Mutating a nanobody against a RelE/ParE family toxin

The target is a type II toxin-antitoxin system RelE/ParE family toxin from Sphingomonadales, or possibly one domain of it: MTKFRLTPEVDSDLEDIADYIIRDNPERALSFVDEVVAKFRVIGERPESFPLVEGLPWPLRSALHGNYRILFEIIDDLPHILRVIHGARDIDSLF

The starting nanobody, numbered sequentially along its chain, is: QVQLQESGGGLVQAGGSLRLSCAASGRTSGVVAYGWFRQAPGTEREFVAAIFVSRGSTYYADSVKGRFTISIDKAKNTVYLQMNSLKPEDTAVYYCAAHSTDPDLPESTYWGQGTQVTVSS

Computed backbone of the complex, before any changes:
Amino acid sequence: MTKFRLTPEVDSDLEDIADYIIRDNPERALSFVDEVVAKFRVIGERPESFPLVEGLPWPLRSALHGNYRILFEIIDDLPHILRVIHGARDIDSLF
Amino acid sequence: QVQLQESGGGLVQAGGSLRLSCAASGRTSGVVAYGWFRQAPGTEREFVAAIFVSRGSTYYADSVKGRFTISIDKAKNTVYLQMNSLKPEDTAVYYCAAHSTDPDLPESTYWGQGTQVTVSS
């Protein structure tokens, strides 16, 4: 049963992050993907347990994984994963 | 499910070359990265190389940099590992892995059965 959806941007986001991580530990790039997918499944099970992003006019939520934020919105009780970005990145620049 | 089948292993003299192939089938559209790993008897499985599908970015363990090249043929859904300047310490079973974000798959990582590479001195 599908518990979440992804936008196409997520694949590119994951590769961008891997490019950043891999300089120090190439194996970590693959395990990072696995960890993030595990987090997507947690979001799918309890999406409303994650906080709304403050200061936005839309109900955007975020989940933290290490130094990264997974941004999603809930549409018809289904989380739609929009982006995976570094936690310091300005969310306003994405929308 | 994602199914992976490795081929191309065998016996080769030190200094020689082999090309491994990994044919992927099934629900592969969500695969974001492929990897090659290896395991010699009595050791833990170790990372060899990775390729990300979107831009083709490649990454290598220090022990194989400059000698091994990972590549992908998207039309054939096949990942390759070109292994040059082989050494006896490269002897291992080589495994292909696929890492997927597909929400309809029960796992994020899928493995092939492995192919034996033996490098004689």

All structures and binding effects described here are computed, and none is measured.

What does R55S do to the starting design, our first reference? In the binder's CDR2, R55 forms salt bridges with target D16 and D19, lies against target E15 and makes a backbone hydrogen bond to it.

Prediction: The candidate comes out far behind. Serine only grazes E15, and binder F52 and S57 lose contacts as well. This acidic stretch of helix probably needs the reach and positive charge of arginine, so R55 stays.

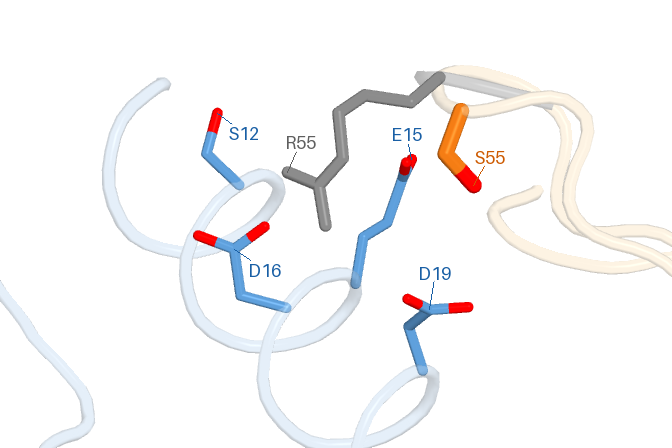
R55S beside target S12, E15, D16 and D19, with the old side chain in gray, the new one in orange and the target's residues in blue. These views use one predicted model apiece and draw its polar contacts as dashes; the discussion ignores those that don't recur across predictions.

How does Y59L fare? Binder Y59, also in CDR2, hydrogen-bonds to target D19 and rests against both D19 and I22.

Prediction: The mutation is computed to be unfavorable and is dropped. Leucine meets target I22 and P26, and binder F52 gains target L30, but the D19 contacts disappear. Leucine may give up the polar interaction while still taking up much of the space.

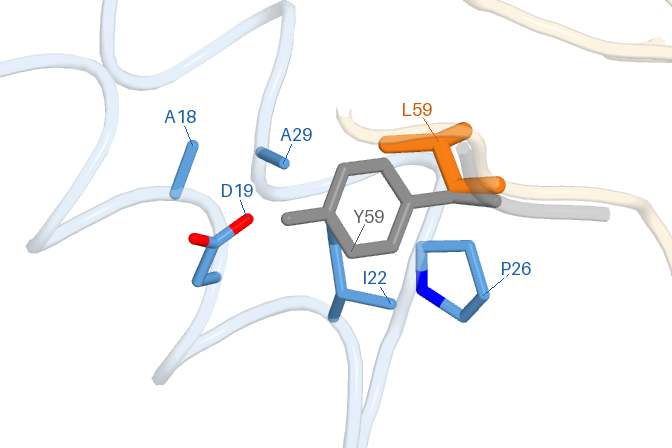
Y59L with target A18, D19, I22, P26 and A29.

What happens with G35V? Binder G35, in CDR1, has only a glancing contact with target L30.

Prediction: This candidate falls behind the reference. Valine reaches L30, and binder R55 gains a salt bridge with target E15. However, binder F37 and A50 lose L30, and binder V32 loses target V33. The added side chain seems to displace existing packing, and glycine is retained.

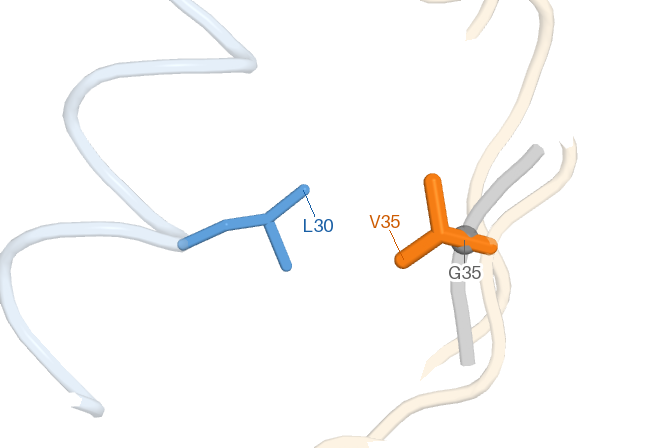
G35V next to target L30.

What is the effect of D104G? In CDR3, binder D104 hydrogen-bonds to target T2, a loop residue.

Prediction: The two designs come out about level, and the reference stands. Glycine loses the hydrogen bond and hardly meets T2. That bond appears to contribute little, as is common when water can replace a polar partner.

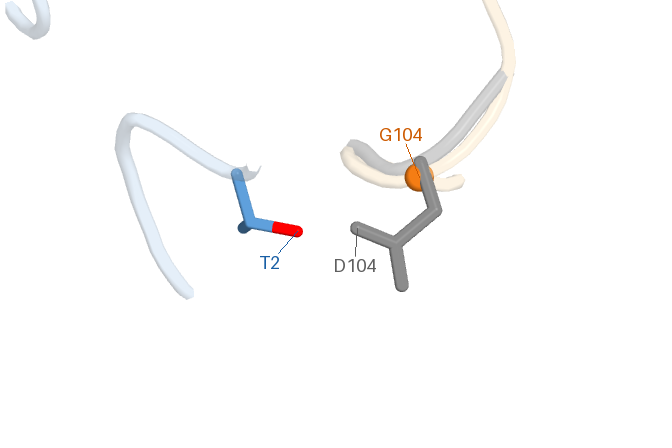
D104G next to target T2.

How does Y59G compare? It removes the binder tyrosine that lies against target D19 and I22 and hydrogen-bonds to D19.

Prediction: The candidate comes out ahead and becomes the reference. Glycine merely brushes target I22 and P26, but binder F52 now reaches target I22 and L30, and binder S54 gains a hydrogen bond to target E15. Some contacts go, including binder V32 with target D11 and F52 with E15. The likely benefit is room for F52 to settle against the hydrophobic surface, including I22, which it did not gain with leucine at 59.

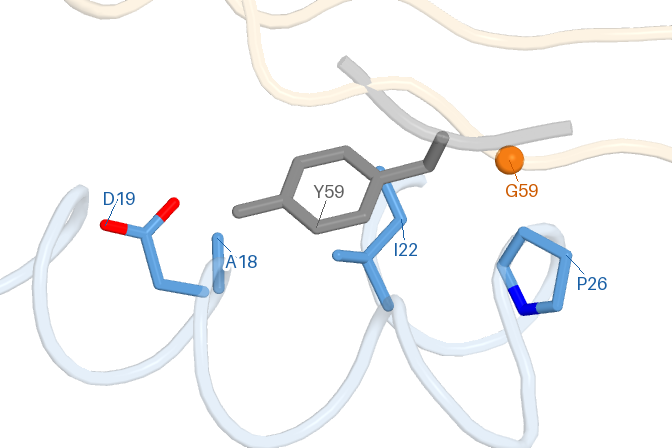
Y59G with target A18, D19, I22 and P26.

What follows from P103F? Binder P103, in CDR3, sits against target F4.

Prediction: The change is computed to be unfavorable, so proline stays. Phenylalanine also contacts F4, while binder D104 loses its hydrogen bond to target T2. That loss is a weak explanation, since D104G made little difference. The large ring may simply fit this loop poorly.

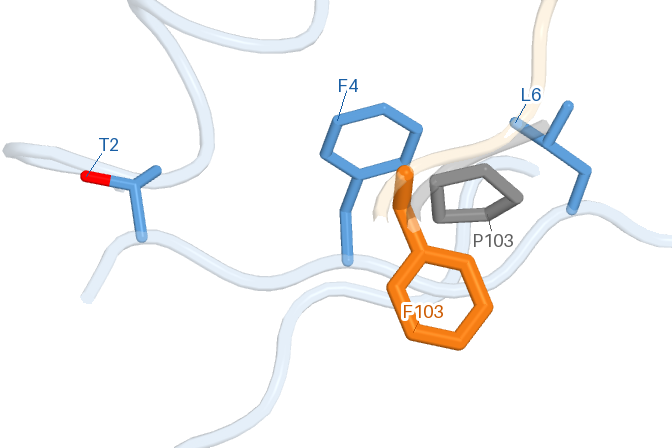
P103F with target T2, F4 and L6.

What about S54L/P103A? Binder S54, in CDR2, hydrogen-bonds to target E15, and binder P103 contacts target F4.

Prediction: The pair comes out ahead, and both mutations join Y59G in the reference. L54 lies against target S12 and makes a backbone hydrogen bond to E15, while A103 keeps the F4 contact. Binder R55 gains a hydrogen bond to S12 and loses a salt bridge with E15. Binder G56 adds a backbone hydrogen bond to E15, and F52 regains contact with it. CDR2 may be better seated, but neither mutation is tested alone, so the credit cannot be assigned.

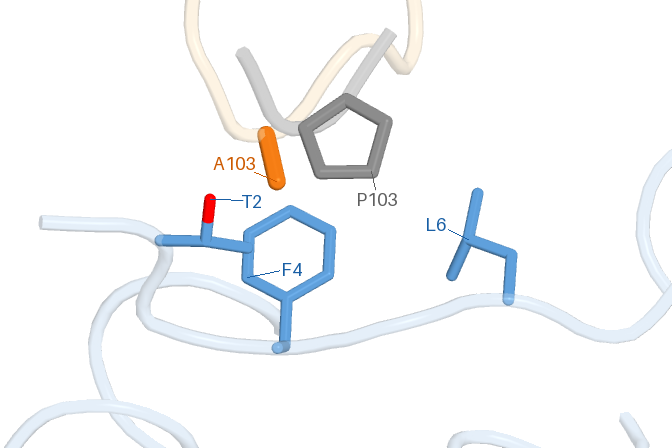
P103A, one of the two mutations, with target T2, F4 and L6.

Where does G59V land? Binder G59 makes only faint contact with target I22 and P26.

Prediction: It lands behind the reference, which keeps glycine. Valine touches both residues more fully, but binder F52 loses I22, binder F47 loses P26, and binder V32 loses target V33. A side chain here apparently competes for surface that the two aromatic rings cover to better effect.

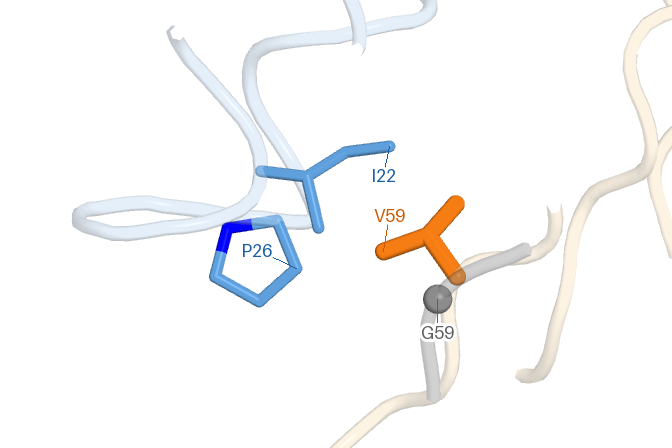
G59V with target I22 and P26.

What does V31I/P106D do? Binder V31, in CDR1, has no consistent contact with the target, and binder P106, in CDR3, only skims target R41.

Prediction: The computed result is essentially unchanged, and neither mutation is kept. I31 stays clear of the target, and D106 remains on the fringe of R41 without forming a salt bridge. An opposite charge nearby probably helps only when the geometry lets the groups pair.

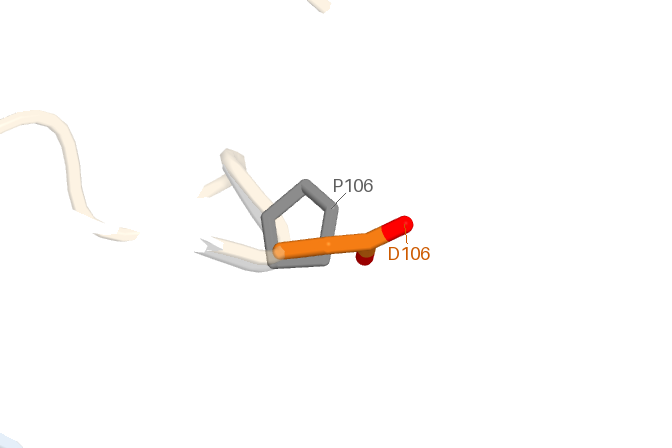
P106D, one of the two mutations, with no target residue close enough to be drawn.

How does S100I fare? Binder S100, in CDR3, has a marginal contact with target V37.

Prediction: The mutation is computed to be unfavorable and is discarded. Isoleucine makes no more of V37 than serine does, and binder V32 loses target V33. The extra bulk may disturb the neighboring loops, though the contacts say little about how.

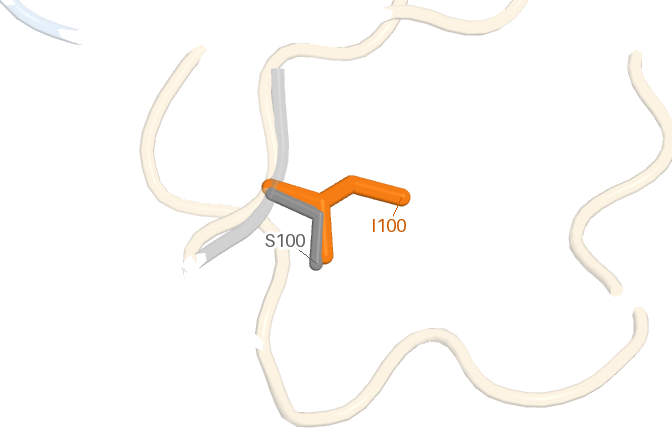
S100I, with no target residue near enough to appear.

What happens with G59Y, now that L54 and A103 are present? It puts the original tyrosine in place of a binder glycine that just grazes target I22 and P26.

Prediction: The candidate comes out behind, and G59 remains. Tyrosine recovers its hydrogen bond to target D19 and its contacts with D19 and I22. Binder F52, however, loses target I22 and L30, and binder L54 gains target D11 but loses its backbone hydrogen bond to target E15. This supports the idea that space at 59 is worth more than tyrosine's own contacts.

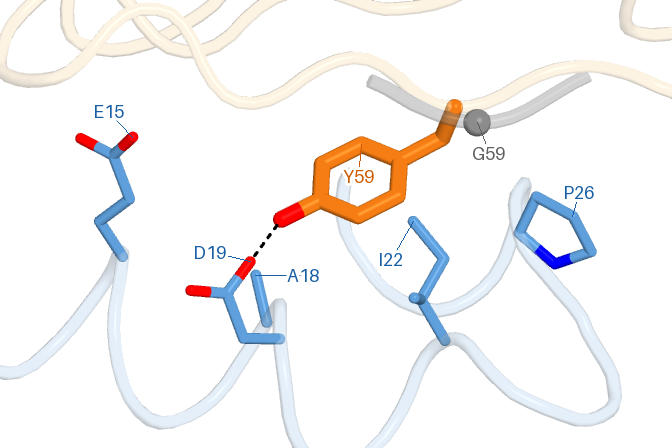
G59Y with target E15, A18, D19, I22 and P26.

What is the effect of F52V/S57F in CDR2? Binder F52 spans target E15, A18, I22, A29, L30 and V33. Binder S57 lies against E15 and hydrogen-bonds to E15 and D19.

Prediction: Together the mutations are computed to be unfavorable, and neither is carried forward. V52 covers only target A18, D19 and I22, while F57 rests against target D19 and R23 without serine's hydrogen bonds. Binder L54 and R55 also lose target S12. Reduced hydrophobic coverage and lost polar bonds could each be responsible.

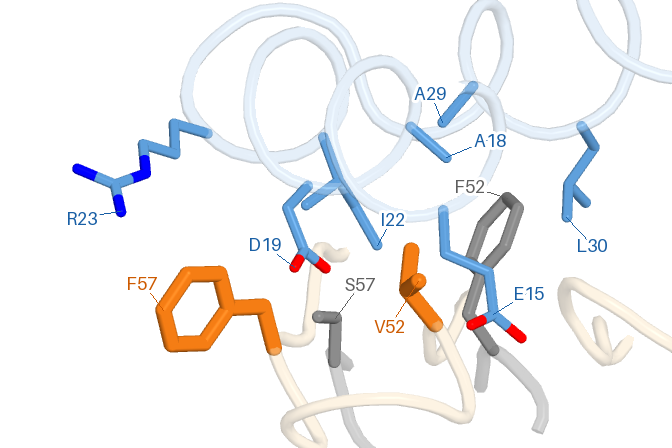
F52V/S57F with target E15, A18, D19, I22, R23, A29 and L30.

How does T101I compare? Binder T101, in CDR3, nestles against target L6 and V37.

Prediction: It comes out about even with the reference, so threonine stays. Isoleucine keeps both contacts and adds target L14. This hydrophobic spot seems to accept either branched side chain, and the extra contact brings no clear computed gain.

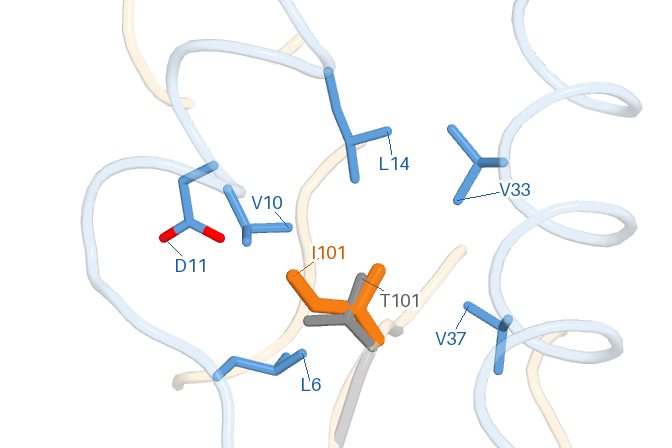
T101I with target L6, V10, D11, L14, V33 and V37.

What follows from V53I? Binder V53, in CDR2, is only lightly in touch with target E15.

Prediction: There is no appreciable computed change, and valine is retained. Isoleucine is just as peripheral, although binder R55 gains a hydrogen bond to the backbone of target S12. A conservative swap at a side chain so little involved probably has limited influence.

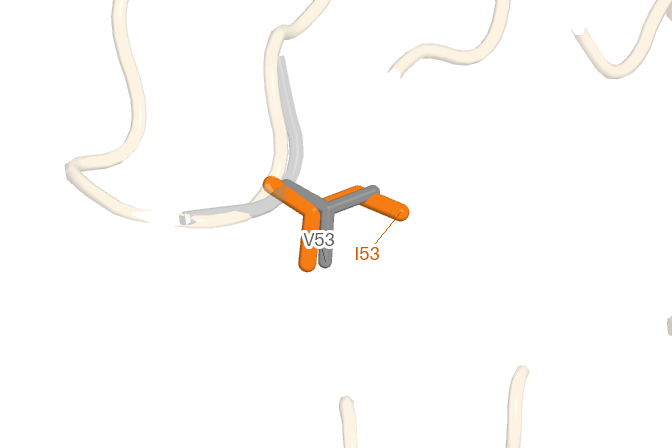
V53I, with no target residue within drawing range.

What about T109R? Binder T109, in CDR3, hydrogen-bonds to target D34.

Prediction: The mutation is computed to be roughly neutral and is not adopted. Arginine replaces the hydrogen bond with a salt bridge to D34. Binder H99 and S108 already bond to that aspartate, so a charged partner may add little once the cost of shedding water and ordering a long side chain is paid.

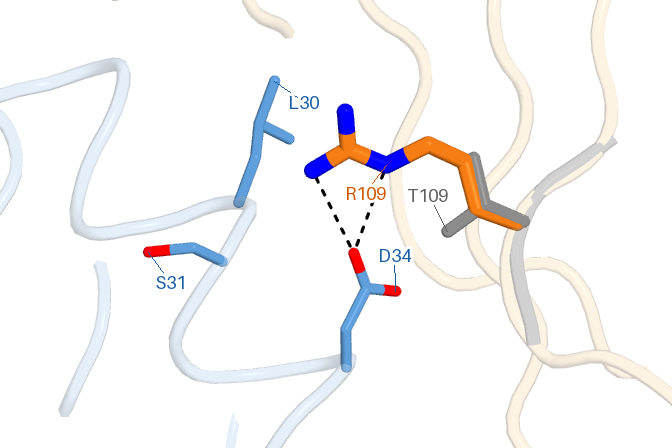
T109R with target L30, S31 and D34.

Where does V32I/F52N land? Binder V32, in CDR1, contacts target V33, and binder F52 covers target E15, A18, I22, A29, L30 and V33.

Prediction: The pair comes out behind and is set aside. I32 extends to target L14 and E15 while keeping V33. N52 hydrogen-bonds to E15, including its backbone, but gives up the ring's broad packing. Binder L54 and R55 again lose target S12. Removing the ring is a plausible cause, although F52 is never changed on its own.

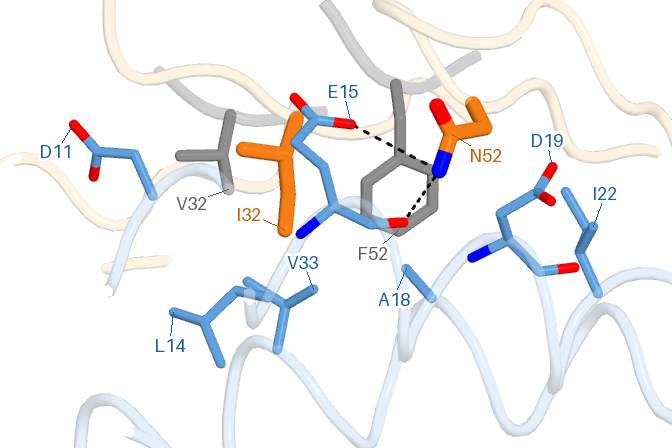
V32I/F52N with target D11, L14, E15, A18, D19, I22 and V33.

What does A50P/S100M do? Binder A50, in CDR2, lies against target L30, and binder S100 only skims target V37.

Prediction: This combination is computed to be unfavorable, leaving the reference as it is. P50 keeps L30 and adds target P26, M100 scarcely meets V37, and binder S108 loses its hydrogen bond to target D34. Bulk at 100 may again be a problem, as with isoleucine, but proline could also strain the backbone at 50.

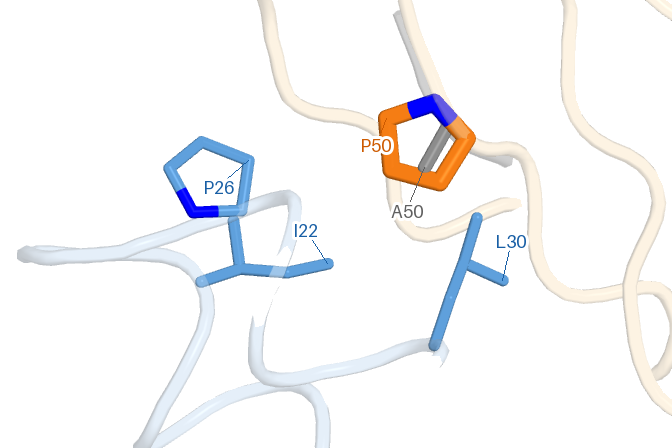
A50P, one of the two mutations, with target I22, P26 and L30.

The best design overall carries S54L/Y59G/P103A. It comes out far ahead of the start in the prediction, and its interface is modelled with confidence.

Its sequence is: QVQLQESGGGLVQAGGSLRLSCAASGRTSGVVAYGWFRQAPGTEREFVAAIFVLRGSTGYADSVKGRFTISIDKAKNTVYLQMNSLKPEDTAVYYCAAHSTDADLPESTYWGQGTQVTVSS

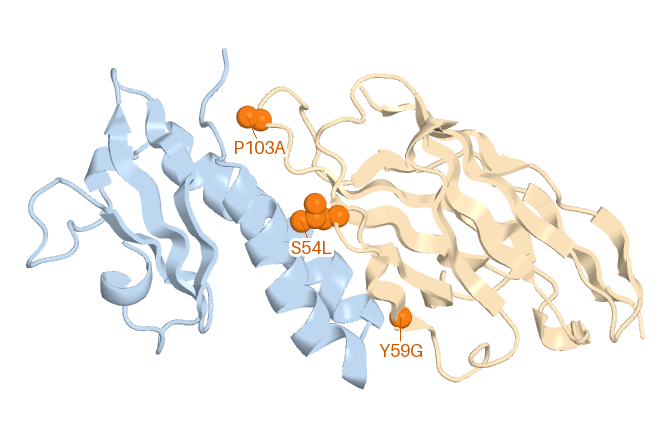
The whole final complex, with the target in pale blue, the binder in pale orange and the side chains that differ from the start as orange spheres.

For this target, the predictions favor hydrophobic cover over the helical surface formed by target A18, I22, P26, A29, L30 and V33. Binder F52 provides the broadest coverage, supported by V32, A50 and the framework residues F37 and F47. A large aromatic side chain appears to suit 52, while glycine is favored at 35 and 59, probably because it leaves room for this packing.

Beside that surface, acidic target E15, D16 and D19 call for positive charge and hydrogen-bond donors. Binder R55 has the strongest support, with S57 and the backbone of residues 54 to 57 completing the modelled network. Leucine at 54 and alanine at 103 are favored as a pair. In CDR3, polar H99, S108 and T109 meet target D34, threonine or isoleucine at 101 suits target L6 and V37, and a compact residue at 103 contacts target F4.

The predictions argue against serine at 55, valine at 35, leucine, valine or tyrosine at 59, phenylalanine at 103 and bulky hydrophobic residues at 100. Replacing F52 also looks risky, though that evidence comes from paired mutations. The changes tried at 31, 53, 104, 106 and 109 make little computed difference. Above all, the predictions discourage gaining a contact at one position by displacing those of its neighbors.